Side-chain choices at an antibody interface with a bacterial glutaredoxin

The target is a bacterial glutaredoxin, a small protein of the thioredoxin-fold family, and the binder is an antibody Fv, a paired heavy and light variable domain. The site on the target poses a mixed chemical problem. P15, Y16 and M19 offer a largely greasy helical surface, but R18 lies among them. Nearby, D70 and D71 bring negative charge, while R43 and R53 bring positive charge, with H54 and T55 adding polar loop surface. A binder therefore has to cover hydrophobic and charged ground at once. Prefixes H: and L: mark residues of the binder's heavy and light chains, numbered sequentially along each chain; residues without a prefix belong to the target. Both the structures and the binding outcomes described here are computed, not measured in any experiment.

Target: MSSVPVLMYSTPSCPYCRMAESLLRSKGVTPEQIRIDRDPQQRQVMTTRSHGRHTVPQIFIGEQHVGGYDDLAALDKKGLLDGLLRGKS

Starting binder: VH: EVQLVESGGGLVQPGGSLRLSCAASGFSISEYYIHWVRKAPGKGLEWVARIFPLFDTTRYADSVKGRFTISADTSKNTAYLQMNSLRAEDTAVYYCSRRGSSSIPGLLYWGQGTLVTVSS VL: DIQMTQSPSSLSASVGDRVTITCRASQDIIIGLAWYQEKPGKAPKLLIYSASTLQSGVPSRFSGSRSGTDFTLTISSLQPEDFATYYCQQDFGEIWTFGQGTKVEIK

Backbone model:
Amino acid sequence: MSSVPVLMYSTPSCPYCRMAESLLRSKGVTPEQIRIDRDPQQRQVMTTRSHGRHTVPQIFIGEQHVGGYDDLAALDKKGLLDGLLRGKS
Amino acid sequence: EVQLVESGGGLVQPGGSLRLSCAASGFSISEYYIHWVRKAPGKGLEWVARIFPLFDTTRYADSVKGRFTISADTSKNTAYLQMNSLRAEDTAVYYCSRRGSSSIPGLLYWGQGTLVTVSS
Amino acid sequence: DIQMTQSPSSLSASVGDRVTITCRASQDIIIGLAWYQEKPGKAPKLLIYSASTLQSGVPSRFSGSRSGTDFTLTISSLQPEDFATYYCQQDFGEIWTFGQGTKVEIK
């Protein structure tokens, strides 16, 4: 379950970031977090990597931009998240 | 379908108090930002406050901080705005609004508004 | 607080005109800006979020753009239903703020 790196741009007071982390931890995954409140340049990097999204969280599984919490939850509801975390979809 | 219905507006004297309600249907308020926005006569829109009910995290505009309290009761699927120490400049139509989603940061869903008049 | 300075405060235009409304942020907000349409007696309607993303169901004659801290709402060919007041709003900060509004009136 931990073979594919998971990265999340976040802030410490972000409710959707807490919900996304909780969902990923329920799959046995602890995402690496980039704190955009500590590093303002990372907010620009996040916006660029997420193709113009400025909200947190922004979640990457391997090289794939998943999106925010709503996108992550939708993948899980469709049964697609587990495969993505394993690196085979 | 997402619906928001405000109530509790009315006429109140300066220094008085009112509590506004925002009854939600079609979604659970616990996992969405709920906002209050107001429009005073002859003026523009002003953001007032927000809450994320699941974690009870709140923010307020400086113009109302210390006088207004936003809250939510998830068992009733209702948000509230407690307004104390009311002033004439608080006279406005008050809207309850929900952010679209974690990916749609704009205020997508709005109630009909409730009028608050603060006058002697 | 992040101040949003909107201009003009009002304008008169005819059906078919290209209308441009501007909004300037007092600090860098990246793309954290939305545009709303307000008609008398109605709640505001979200038109554009994230500076340039058109909300579902909004006509393609509406567009948004950004140059630094300057943001523009454009209506490419004004229609009768577009006479309204328009607001920009920043969602970048912890405290949200609206511009003062622009009333678009029939000439």
């Amino acid at each position: 379950m931990s073979s594919v790196p998971v990265l999340m741009y976040s802030t410490p007071s972000c409710p959707y970031c807490r919900m996304a982390e909780s969902l990923l931890r329920s799959k046995g995954v602890t995402p690496e977090q980039i704190r955009i409140d500590r590093d303002p340049q990372q907010r620009q990097v996040m916006t660029t990597r997420s193709h113009g999204r400025h909200t947190v969280p922004q979640i990457f599984i391997g090289e794939q931009h998943v999106g925010g919490y709503d996108d992550l939850a939708a993948l899980d509801k469709k049964g697609l998240l587990d495969g993505l975390l394993r690196g085979k979809s | 379908e997402v619906q928001l219905v405000e109530s509790g507006g009315g006429l109140v004297q300066p220094g008085g108090s009112l509590r506004l309600s925002c009854a939600a249907s079609g979604f659970s308020i616990s996992e969405y930002y709920i906002h209050w926005v107001r429009k005073a006569p002859g003026k523009g829109l002003e953001w007032v406050a927000r809450i994320f009910p699941l974690f009870d995290t709140t923010r307020y505009a400086d113009s109302v901080k210390g006088r207004f309290t936003i809250s939510a009761d998830t068992s009733k699927n209702t948000a509230y705005l407690q307004m104390n120490s009311l002033r004439a400049e608080d006279t406005a139509v008050y809207y309850c609004s929900r952010r679209g989603s974690s990916s749609i940061p704009g205020l997508l869903y709005w109630g009909q508004g409730t009028l608050v008049t603060v006058s002697s | 607080d992040i101040q949003m300075t909107q201009s003009p405060s009002s304008l008169s235009a005819s059906v078919g005109d290209r209308v441009t409304i501007t909004c300037r942020a007092s600090q860098d907000i990246i793309i954290g800006l939305a545009w709303y349409q307000e008609k008398p007696g109605k709640a505001p309607k979200l038109l554009i979020y994230s500076a340039s993303t058109l909300q579902s169901g909004v006509p393609s004659r509406f567009s948004g753009s950004r140059s630094g801290t300057d943001f523009t709402l454009t209506i490419s060919s004004l229609q009768p239903e577009d006479f309204a007041t328009y607001y920009c709003q920043q969602d970048f900060g912890e405290i949200w703020t609206f511009g003062q509004g622009t009333k678009v009136e029939i000439k």

In the starting model, H:Y33, H:F52, H:L54 and H:F55 cover the greasy helix, H:S102 and H:S103 hydrogen-bond around D70, and the light chain reaches R43, T47, G52 and H54.

The first mutant carries three mutations: S to V at position H:102, G to K at L:32 and F to Q at L:92. H:S102 packs against Y16 and hydrogen-bonds to T55, Y69 and D70; L:G32 has only slight contact with H54, and L:F92 packs against R43. Predicted binding is sharply reduced, and the starting design remains the best design so far. The model gives no reliable placement for the new side chains. Valine cannot hydrogen-bond to D70 through its side chain, which may contribute, but the three mutations are not separated.

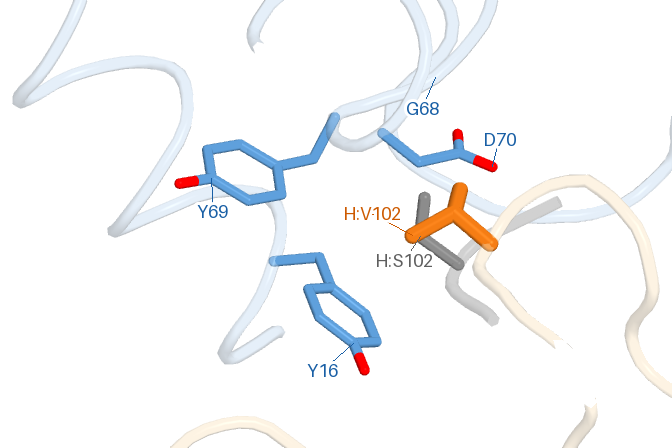
S to V at H:102, laid onto the earlier design's pose, with the old side chain in gray, the new one in orange and target residues Y16, G68, Y69 and D70 in blue. In every panel, a dashed line is a polar contact in that particular model; the text counts only contacts that most of the models share.

The next mutant, again built on the starting design, combines F to S at H:52, S to T at H:102 and E to W at L:94. H:F52 packs against P15, Y16 and M19, H:S102 has the contacts just described, and L:E94 only grazes S13. This mutant is far less likely to bind, by the model, and is not carried forward. Its contacts cannot be read with any confidence. Serine is smaller and more polar than phenylalanine, so lost greasy cover at H:52 is a plausible factor. Threonine keeps a hydroxyl, so loss of that group cannot be the explanation at H:102.

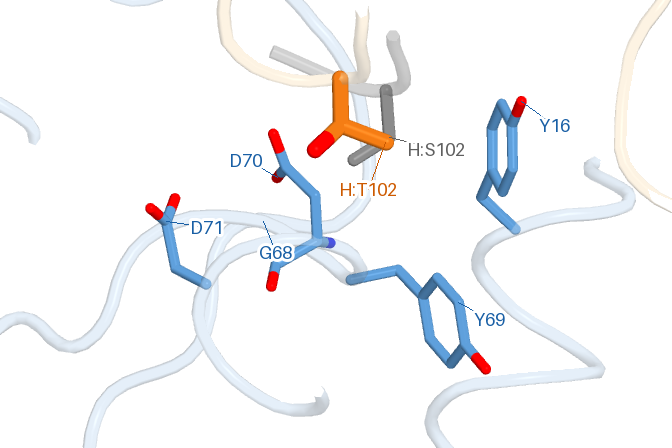
S to T at H:102, laid onto the earlier design's pose, near target residues Y16, G68, Y69, D70 and D71.

Another triple mutant of the starting design has F to W at H:52, S to A at H:101 and D to Y at L:91. The original H:F52 sits on P15, Y16 and M19, H:S101 lightly touches Y16 and D70, and L:D91 hydrogen-bonds to H54. The combination underperforms badly in silico, leaving the starting design in place. No dependable new contacts emerge. Tryptophan's extra bulk and the lost acid at L:91 are both possible causes, and nothing here tells them apart.

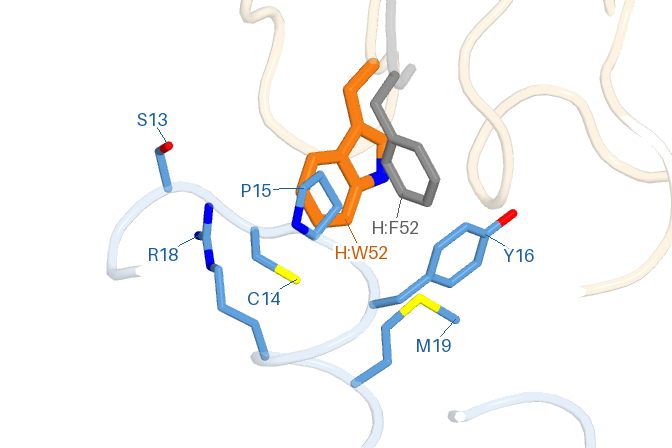
F to W at H:52, laid onto the earlier design's pose, near target residues S13, C14, P15, Y16, R18 and M19.

A single mutation, G to R at L:32, comes next. The glycine makes only marginal contact with H54. The mutation is predicted to be deleterious, to a plain rather than a drastic degree, and the starting design stays the best design so far. The new arginine lies close to R43, and repulsion between the two positive charges is the likely reason. Elsewhere, the backbone hydrogen bond from H:S102 to T55 disappears, as does the packing of L:I31 on T47 and G52.

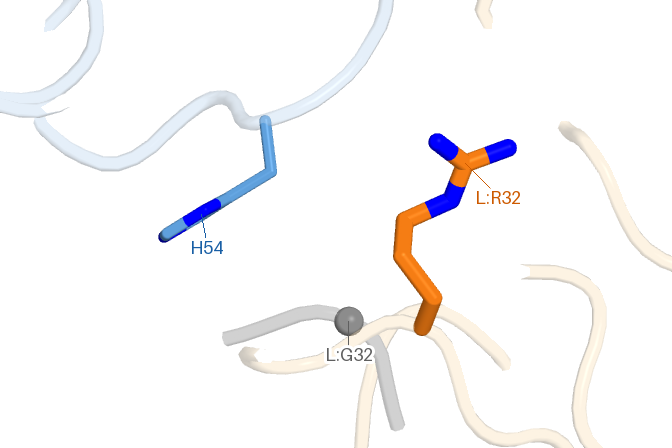
G to R at L:32, near target residue H54.

The following mutant of the starting design joins F to I at H:52, I to L at L:31 and G to A at L:32. H:F52 covers P15, Y16 and M19, L:I31 packs on T47, G52 and H54, and L:G32 is at the edge of H54. Predicted binding falls steeply, so none of the three is kept. The model does not settle on a usable arrangement. Isoleucine is greasy but lacks an aromatic ring, which may matter at H:52, though the light-chain changes could also contribute.

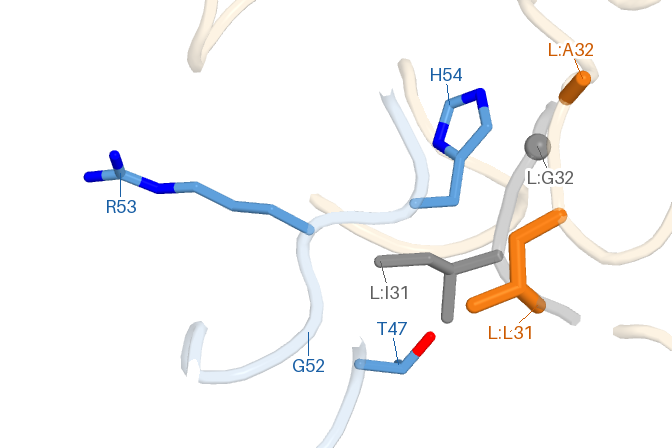
I to L at L:31 and G to A at L:32, near target residues T47, G52, R53 and H54.

At L:31 alone, I to Y replaces the isoleucine that packs on T47, G52 and H54. Predicted binding is improved, and this mutant becomes the best design so far. The tyrosine itself packs on G52. Around it, H:S102 gains packing on Y69, H:S103 gains a backbone hydrogen bond to D70, and L:I30 reaches H54, while H:S102 loses its backbone bond to T55 and L:S50 its bond to H54. An aromatic ring may suit this mixed surface better than an aliphatic chain, but the contacts only partly explain the gain.

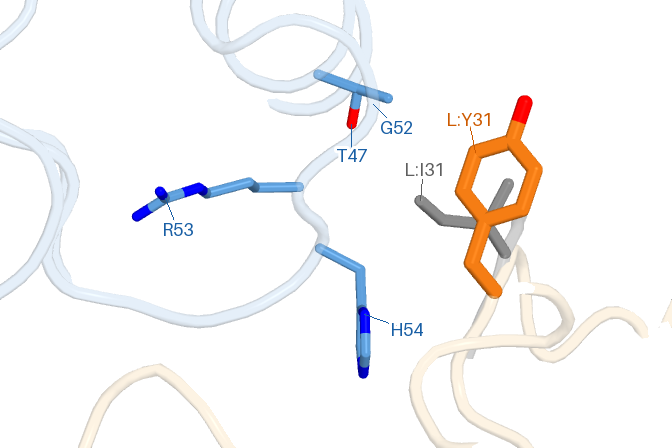
I to Y at L:31, near target residues T47, G52, R53 and H54.

Building on L:Y31, a triple mutant has F to Y at H:52, F to L at H:55 and D to F at L:91. H:F52 packs on P15, Y16 and M19, H:F55 on P15, R18 and M19, and L:D91 is the residue that hydrogen-bonds to H54 in the starting model. The mutant is expected to bind much less well, and L:Y31 alone is retained. The new side chains have no trustworthy placement. Tyrosine adds a polar group at H:52 and leucine removes a ring at H:55; either could hurt, and the trial cannot assign the loss.

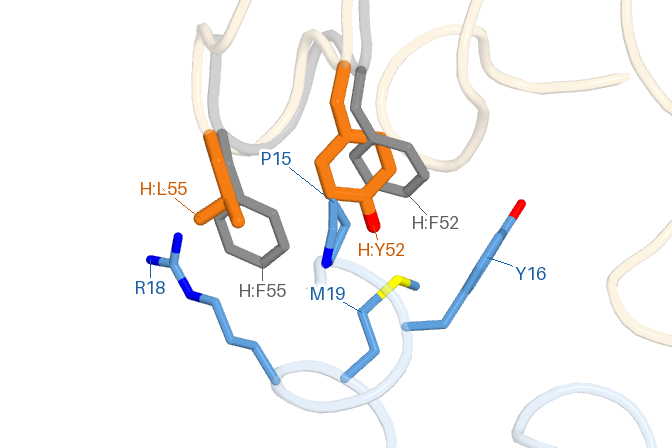
F to Y at H:52 and F to L at H:55, laid onto the earlier design's pose, near target residues P15, Y16, R18 and M19.

Next, S to Y at H:102 is tried by itself. In the best design so far, this serine packs on Y16, Y69 and D70, and its side chain hydrogen-bonds to the backbone of Y69. The mutation is predicted to be strongly deleterious, and the serine stays. The resulting interface is too uncertain to interpret. Tyrosine is far larger than serine, so crowding is the probable problem.

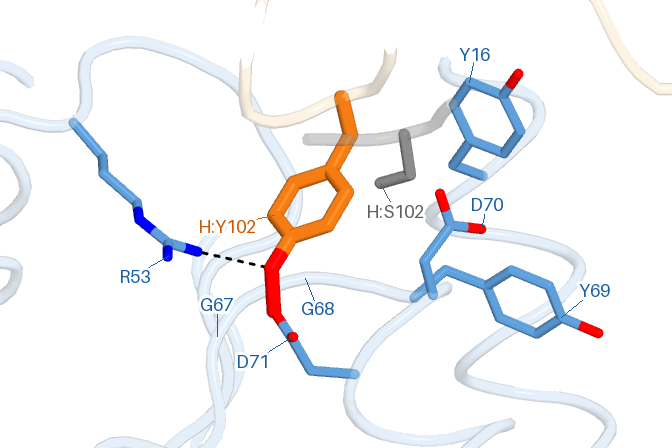
S to Y at H:102, near target residues Y16, R53, G67, G68, Y69, D70 and D71.

Y to M at H:33 is also a single mutation. The tyrosine packs against P15 and Y16 in the starting model. By the model, this mutant is much less likely to bind, and the best design so far is unchanged. No replacement contacts can be trusted. Methionine is greasy but not aromatic, which suggests that the ring matters here.

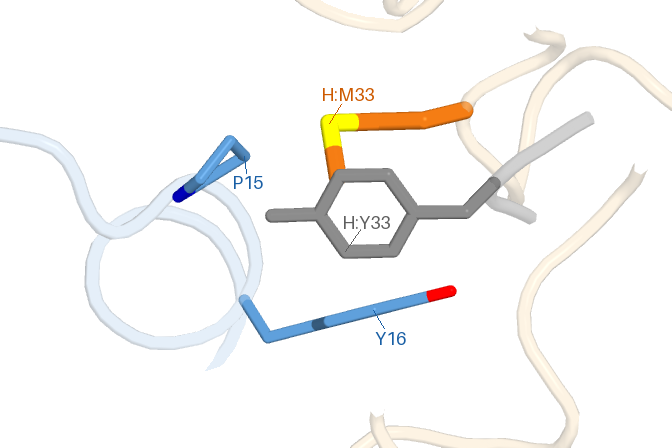
Y to M at H:33, near target residues P15 and Y16.

F to W at H:55 keeps an aromatic side chain but enlarges it, at a position where phenylalanine packs on P15, R18 and M19. The mutation is expected to hurt badly, and phenylalanine is retained. The model finds no convincing position for the tryptophan. Since aromaticity is preserved, excess size is the more likely fault.

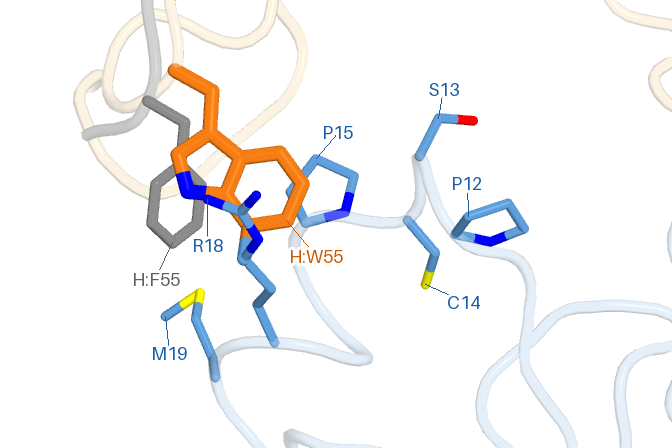
F to W at H:55, near target residues P12, S13, C14, P15, R18 and M19.

A further triple mutant of the L:Y31 design brings F to L at H:55, S to G at H:102 and F to K at L:92. The old residues pack on P15, R18 and M19 (H:F55), contact Y16, Y69 and D70 (H:S102), and pack on R43 (L:F92). It greatly underperforms the best design so far in silico and is dropped. Its contacts remain unresolved. Glycine has no side chain to hydrogen-bond, and lysine would bring positive charge towards R43, but the individual costs are unknown.

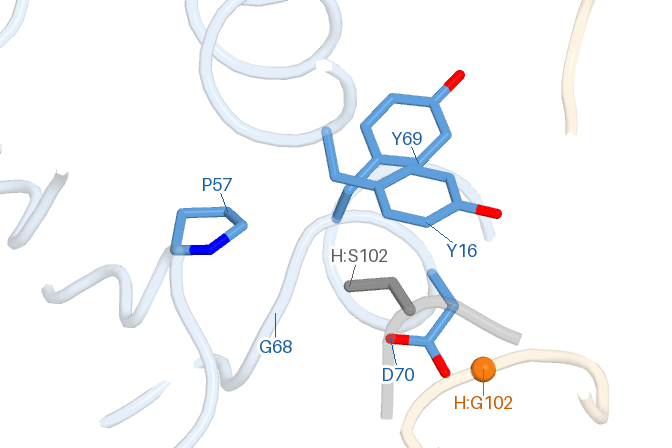
S to G at H:102, laid onto the earlier design's pose, near target residues Y16, P57, G68, Y69 and D70.

Y to F at H:33, S to L at H:102 and G to E at L:32 are then combined. H:Y33 packs on the P15 and Y16 surface, H:S102 contacts Y16, Y69 and D70, and L:G32 has only a faint contact with H54. Predicted binding is severely reduced, and the best design so far stands. Once more there is no reliable interface to inspect. Leucine is bulkier than serine and cannot hydrogen-bond through its side chain, a likely handicap at H:102; the effects of the other two mutations remain hidden.

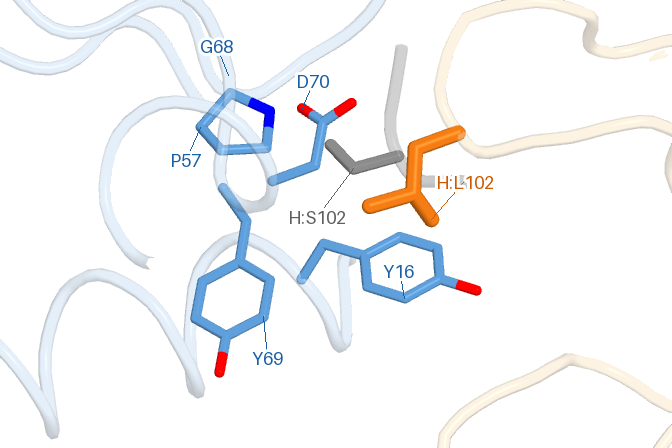
S to L at H:102, near target residues Y16, P57, G68, Y69 and D70.

F to L at H:55 is now tested alone, removing the ring that packs on P15, R18 and M19. It is predicted to be highly deleterious, and the phenylalanine is kept. No firm new contacts appear. Leucine is smaller and lacks the ring; with tryptophan also disfavored by itself, the position seems to need an aromatic side chain of about phenylalanine's size.

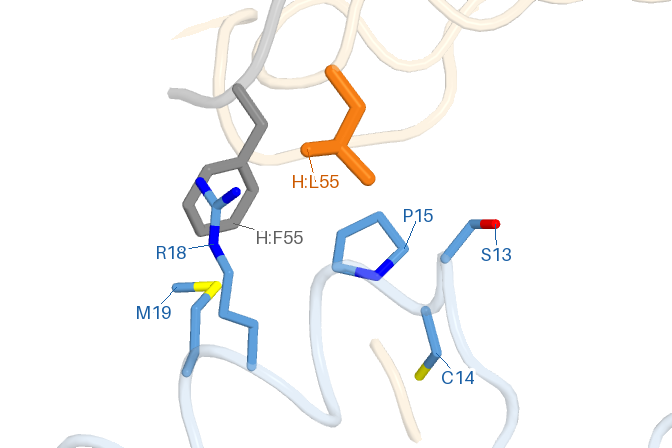
F to L at H:55, near target residues S13, C14, P15, R18 and M19.

At L:92, F to Y adds a hydroxyl to the ring that packs on R43. Predicted binding is essentially unchanged, so the phenylalanine is carried forward. Tyrosine still packs on R43. L:Y31 gains packing on T47 while H:S102 loses packing on Y69. The retained aromatic ring probably accounts for the similar result.

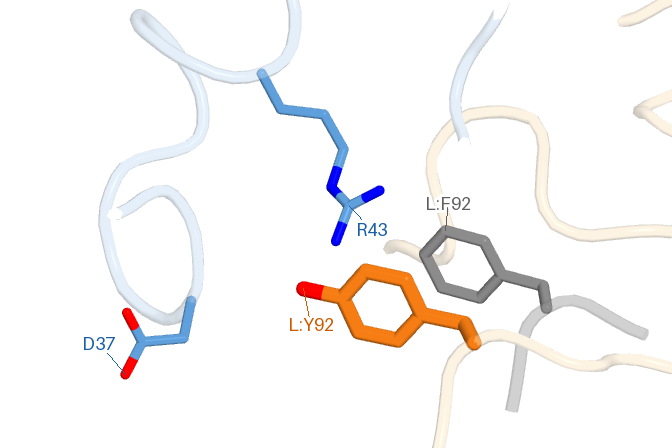
F to Y at L:92, near target residues D37 and R43.

I to N at L:30 replaces a greasy side chain that packs on R43 and H54. This mutant outperforms its parent in silico and becomes the best design so far, now with L:N30 beside L:Y31. The asparagine hydrogen-bonds to T47 and still packs on H54, and L:Y31 also gains packing on T47. A polar side chain is probably better suited than isoleucine to these polar and charged neighbors.

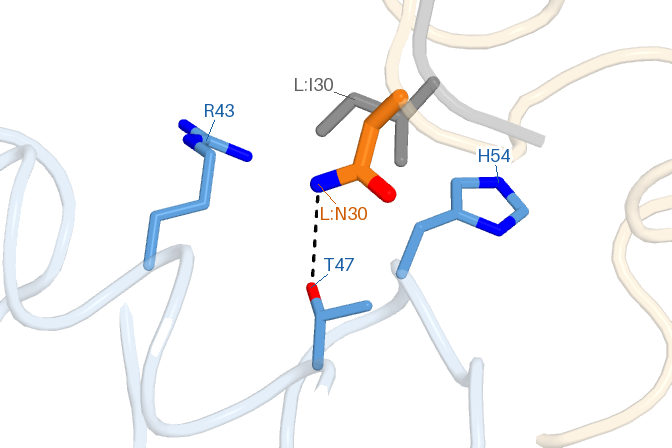
I to N at L:30, near target residues R43, T47 and H54.

With both light-chain mutations in place, S to L at L:50 is tried. The serine now has only light contact with H54. The outcome is a large predicted loss of binding, and the serine remains. Leucine packs on T55, and H:S102 and L:E94 gain hydrogen bonds to D70 and S13, but H:S102 loses its bond to the Y69 backbone and its packing on Y69 and D70. A bulky greasy side chain may disturb this polar area, though the mixed changes in contacts do not explain so large a drop.

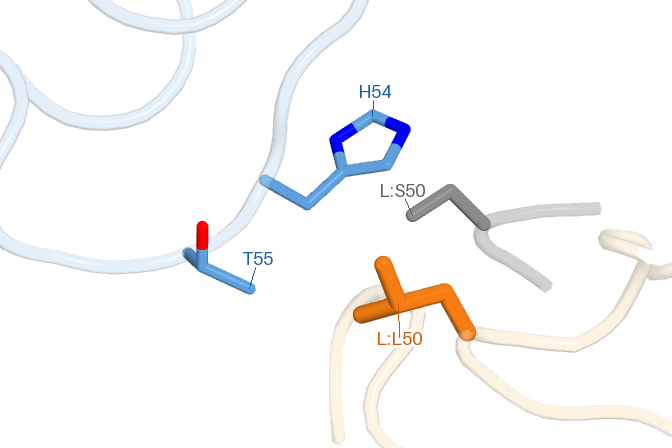
S to L at L:50, near target residues H54 and T55.

A triple mutant then combines E to R at H:31, G to S at L:32 and W to A at L:96. H:E31 makes a backbone hydrogen bond to Y16 and packs on M19, L:G32 is barely in reach of H54, and L:W96 has no steady target contact. Predicted binding is improved, and all three mutations enter the best design so far. H:R31 keeps both contacts of its predecessor, while L:S32 and L:A96 have no steady contact with the target. H:S102 gains backbone and side-chain hydrogen bonds to D70, as H:S103 loses its own. Positive charge at H:31 may suit the acidic part of the site, but the gain belongs to the combination.

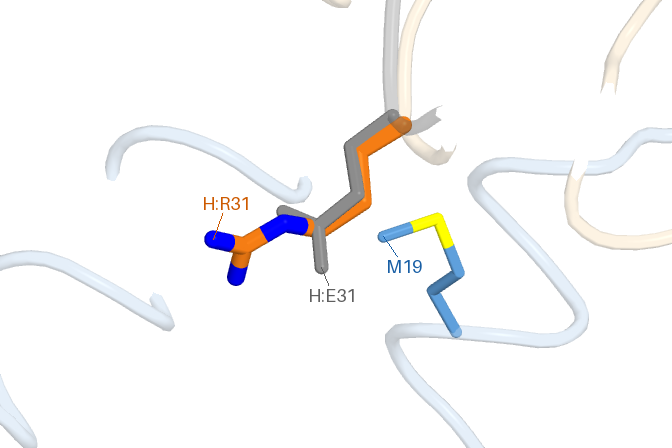
E to R at H:31, near target residue M19.

Finally, Y to F at L:31 removes the hydroxyl from the tyrosine that packs on H54. The change is predicted to be neutral, and tyrosine is kept. Phenylalanine packs on H54 in the same way, which suggests that the ring matters more than the hydroxyl.

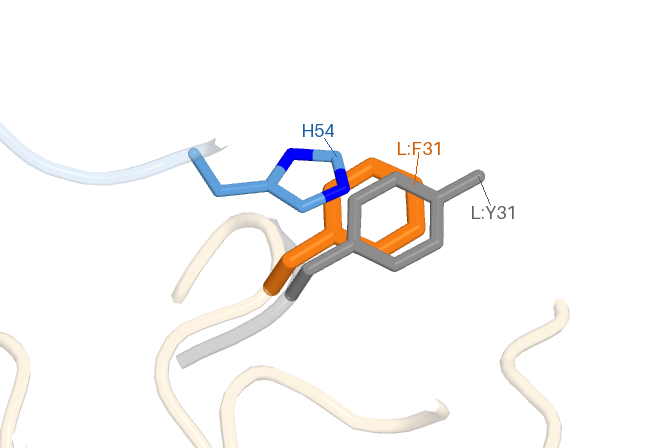
Y to F at L:31, near target residue H54.

The best design overall is therefore the mutant carrying H:R31, L:N30, L:Y31, L:S32 and L:A96. Its predicted binding is far better than that of the starting design.

Final binder: VH: EVQLVESGGGLVQPGGSLRLSCAASGFSISRYYIHWVRKAPGKGLEWVARIFPLFDTTRYADSVKGRFTISADTSKNTAYLQMNSLRAEDTAVYYCSRRGSSSIPGLLYWGQGTLVTVSS VL: DIQMTQSPSSLSASVGDRVTITCRASQDINYSLAWYQEKPGKAPKLLIYSASTLQSGVPSRFSGSRSGTDFTLTISSLQPEDFATYYCQQDFGEIATFGQGTKVEIK

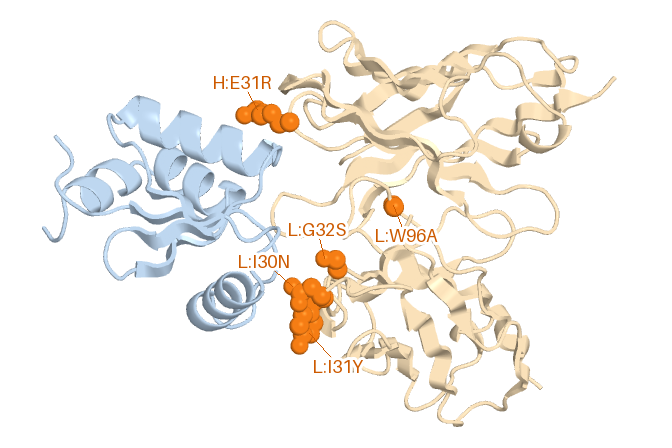
The whole final complex, with the target in pale blue, the binder in pale orange and the side chains that differ from the start as orange spheres.

For this target, the predictions favor a snug aromatic surface over the P15, Y16 and M19 helix. H:55 calls for phenylalanine: leucine and tryptophan each fail alone. H:33 favors tyrosine over methionine, while phenylalanine there remains untested by itself. H:F52 packs on the same helix and is best left alone, although each of its replacements arrives with other mutations. H:L54 packs on M19 but is never varied.

Opposite D70, H:102 favors a small side chain that can hydrogen-bond. Tyrosine fails there alone; valine, threonine, glycine and leucine fail only in combinations, so their separate costs are uncertain. H:S101 also hydrogen-bonds to D70 in the final model, but its importance is not isolated.

On the light chain, the predictions favor polar asparagine at L:30 and an aromatic ring at L:31, where tyrosine and phenylalanine perform alike. L:92 accepts either of those rings against R43. L:50 should stay small, since leucine is strongly disfavored. At L:32, arginine near R43 is best avoided, and serine is tolerated within the improved combination. Arginine at H:31 and alanine at L:96 belong to that same combination, so their individual value remains open.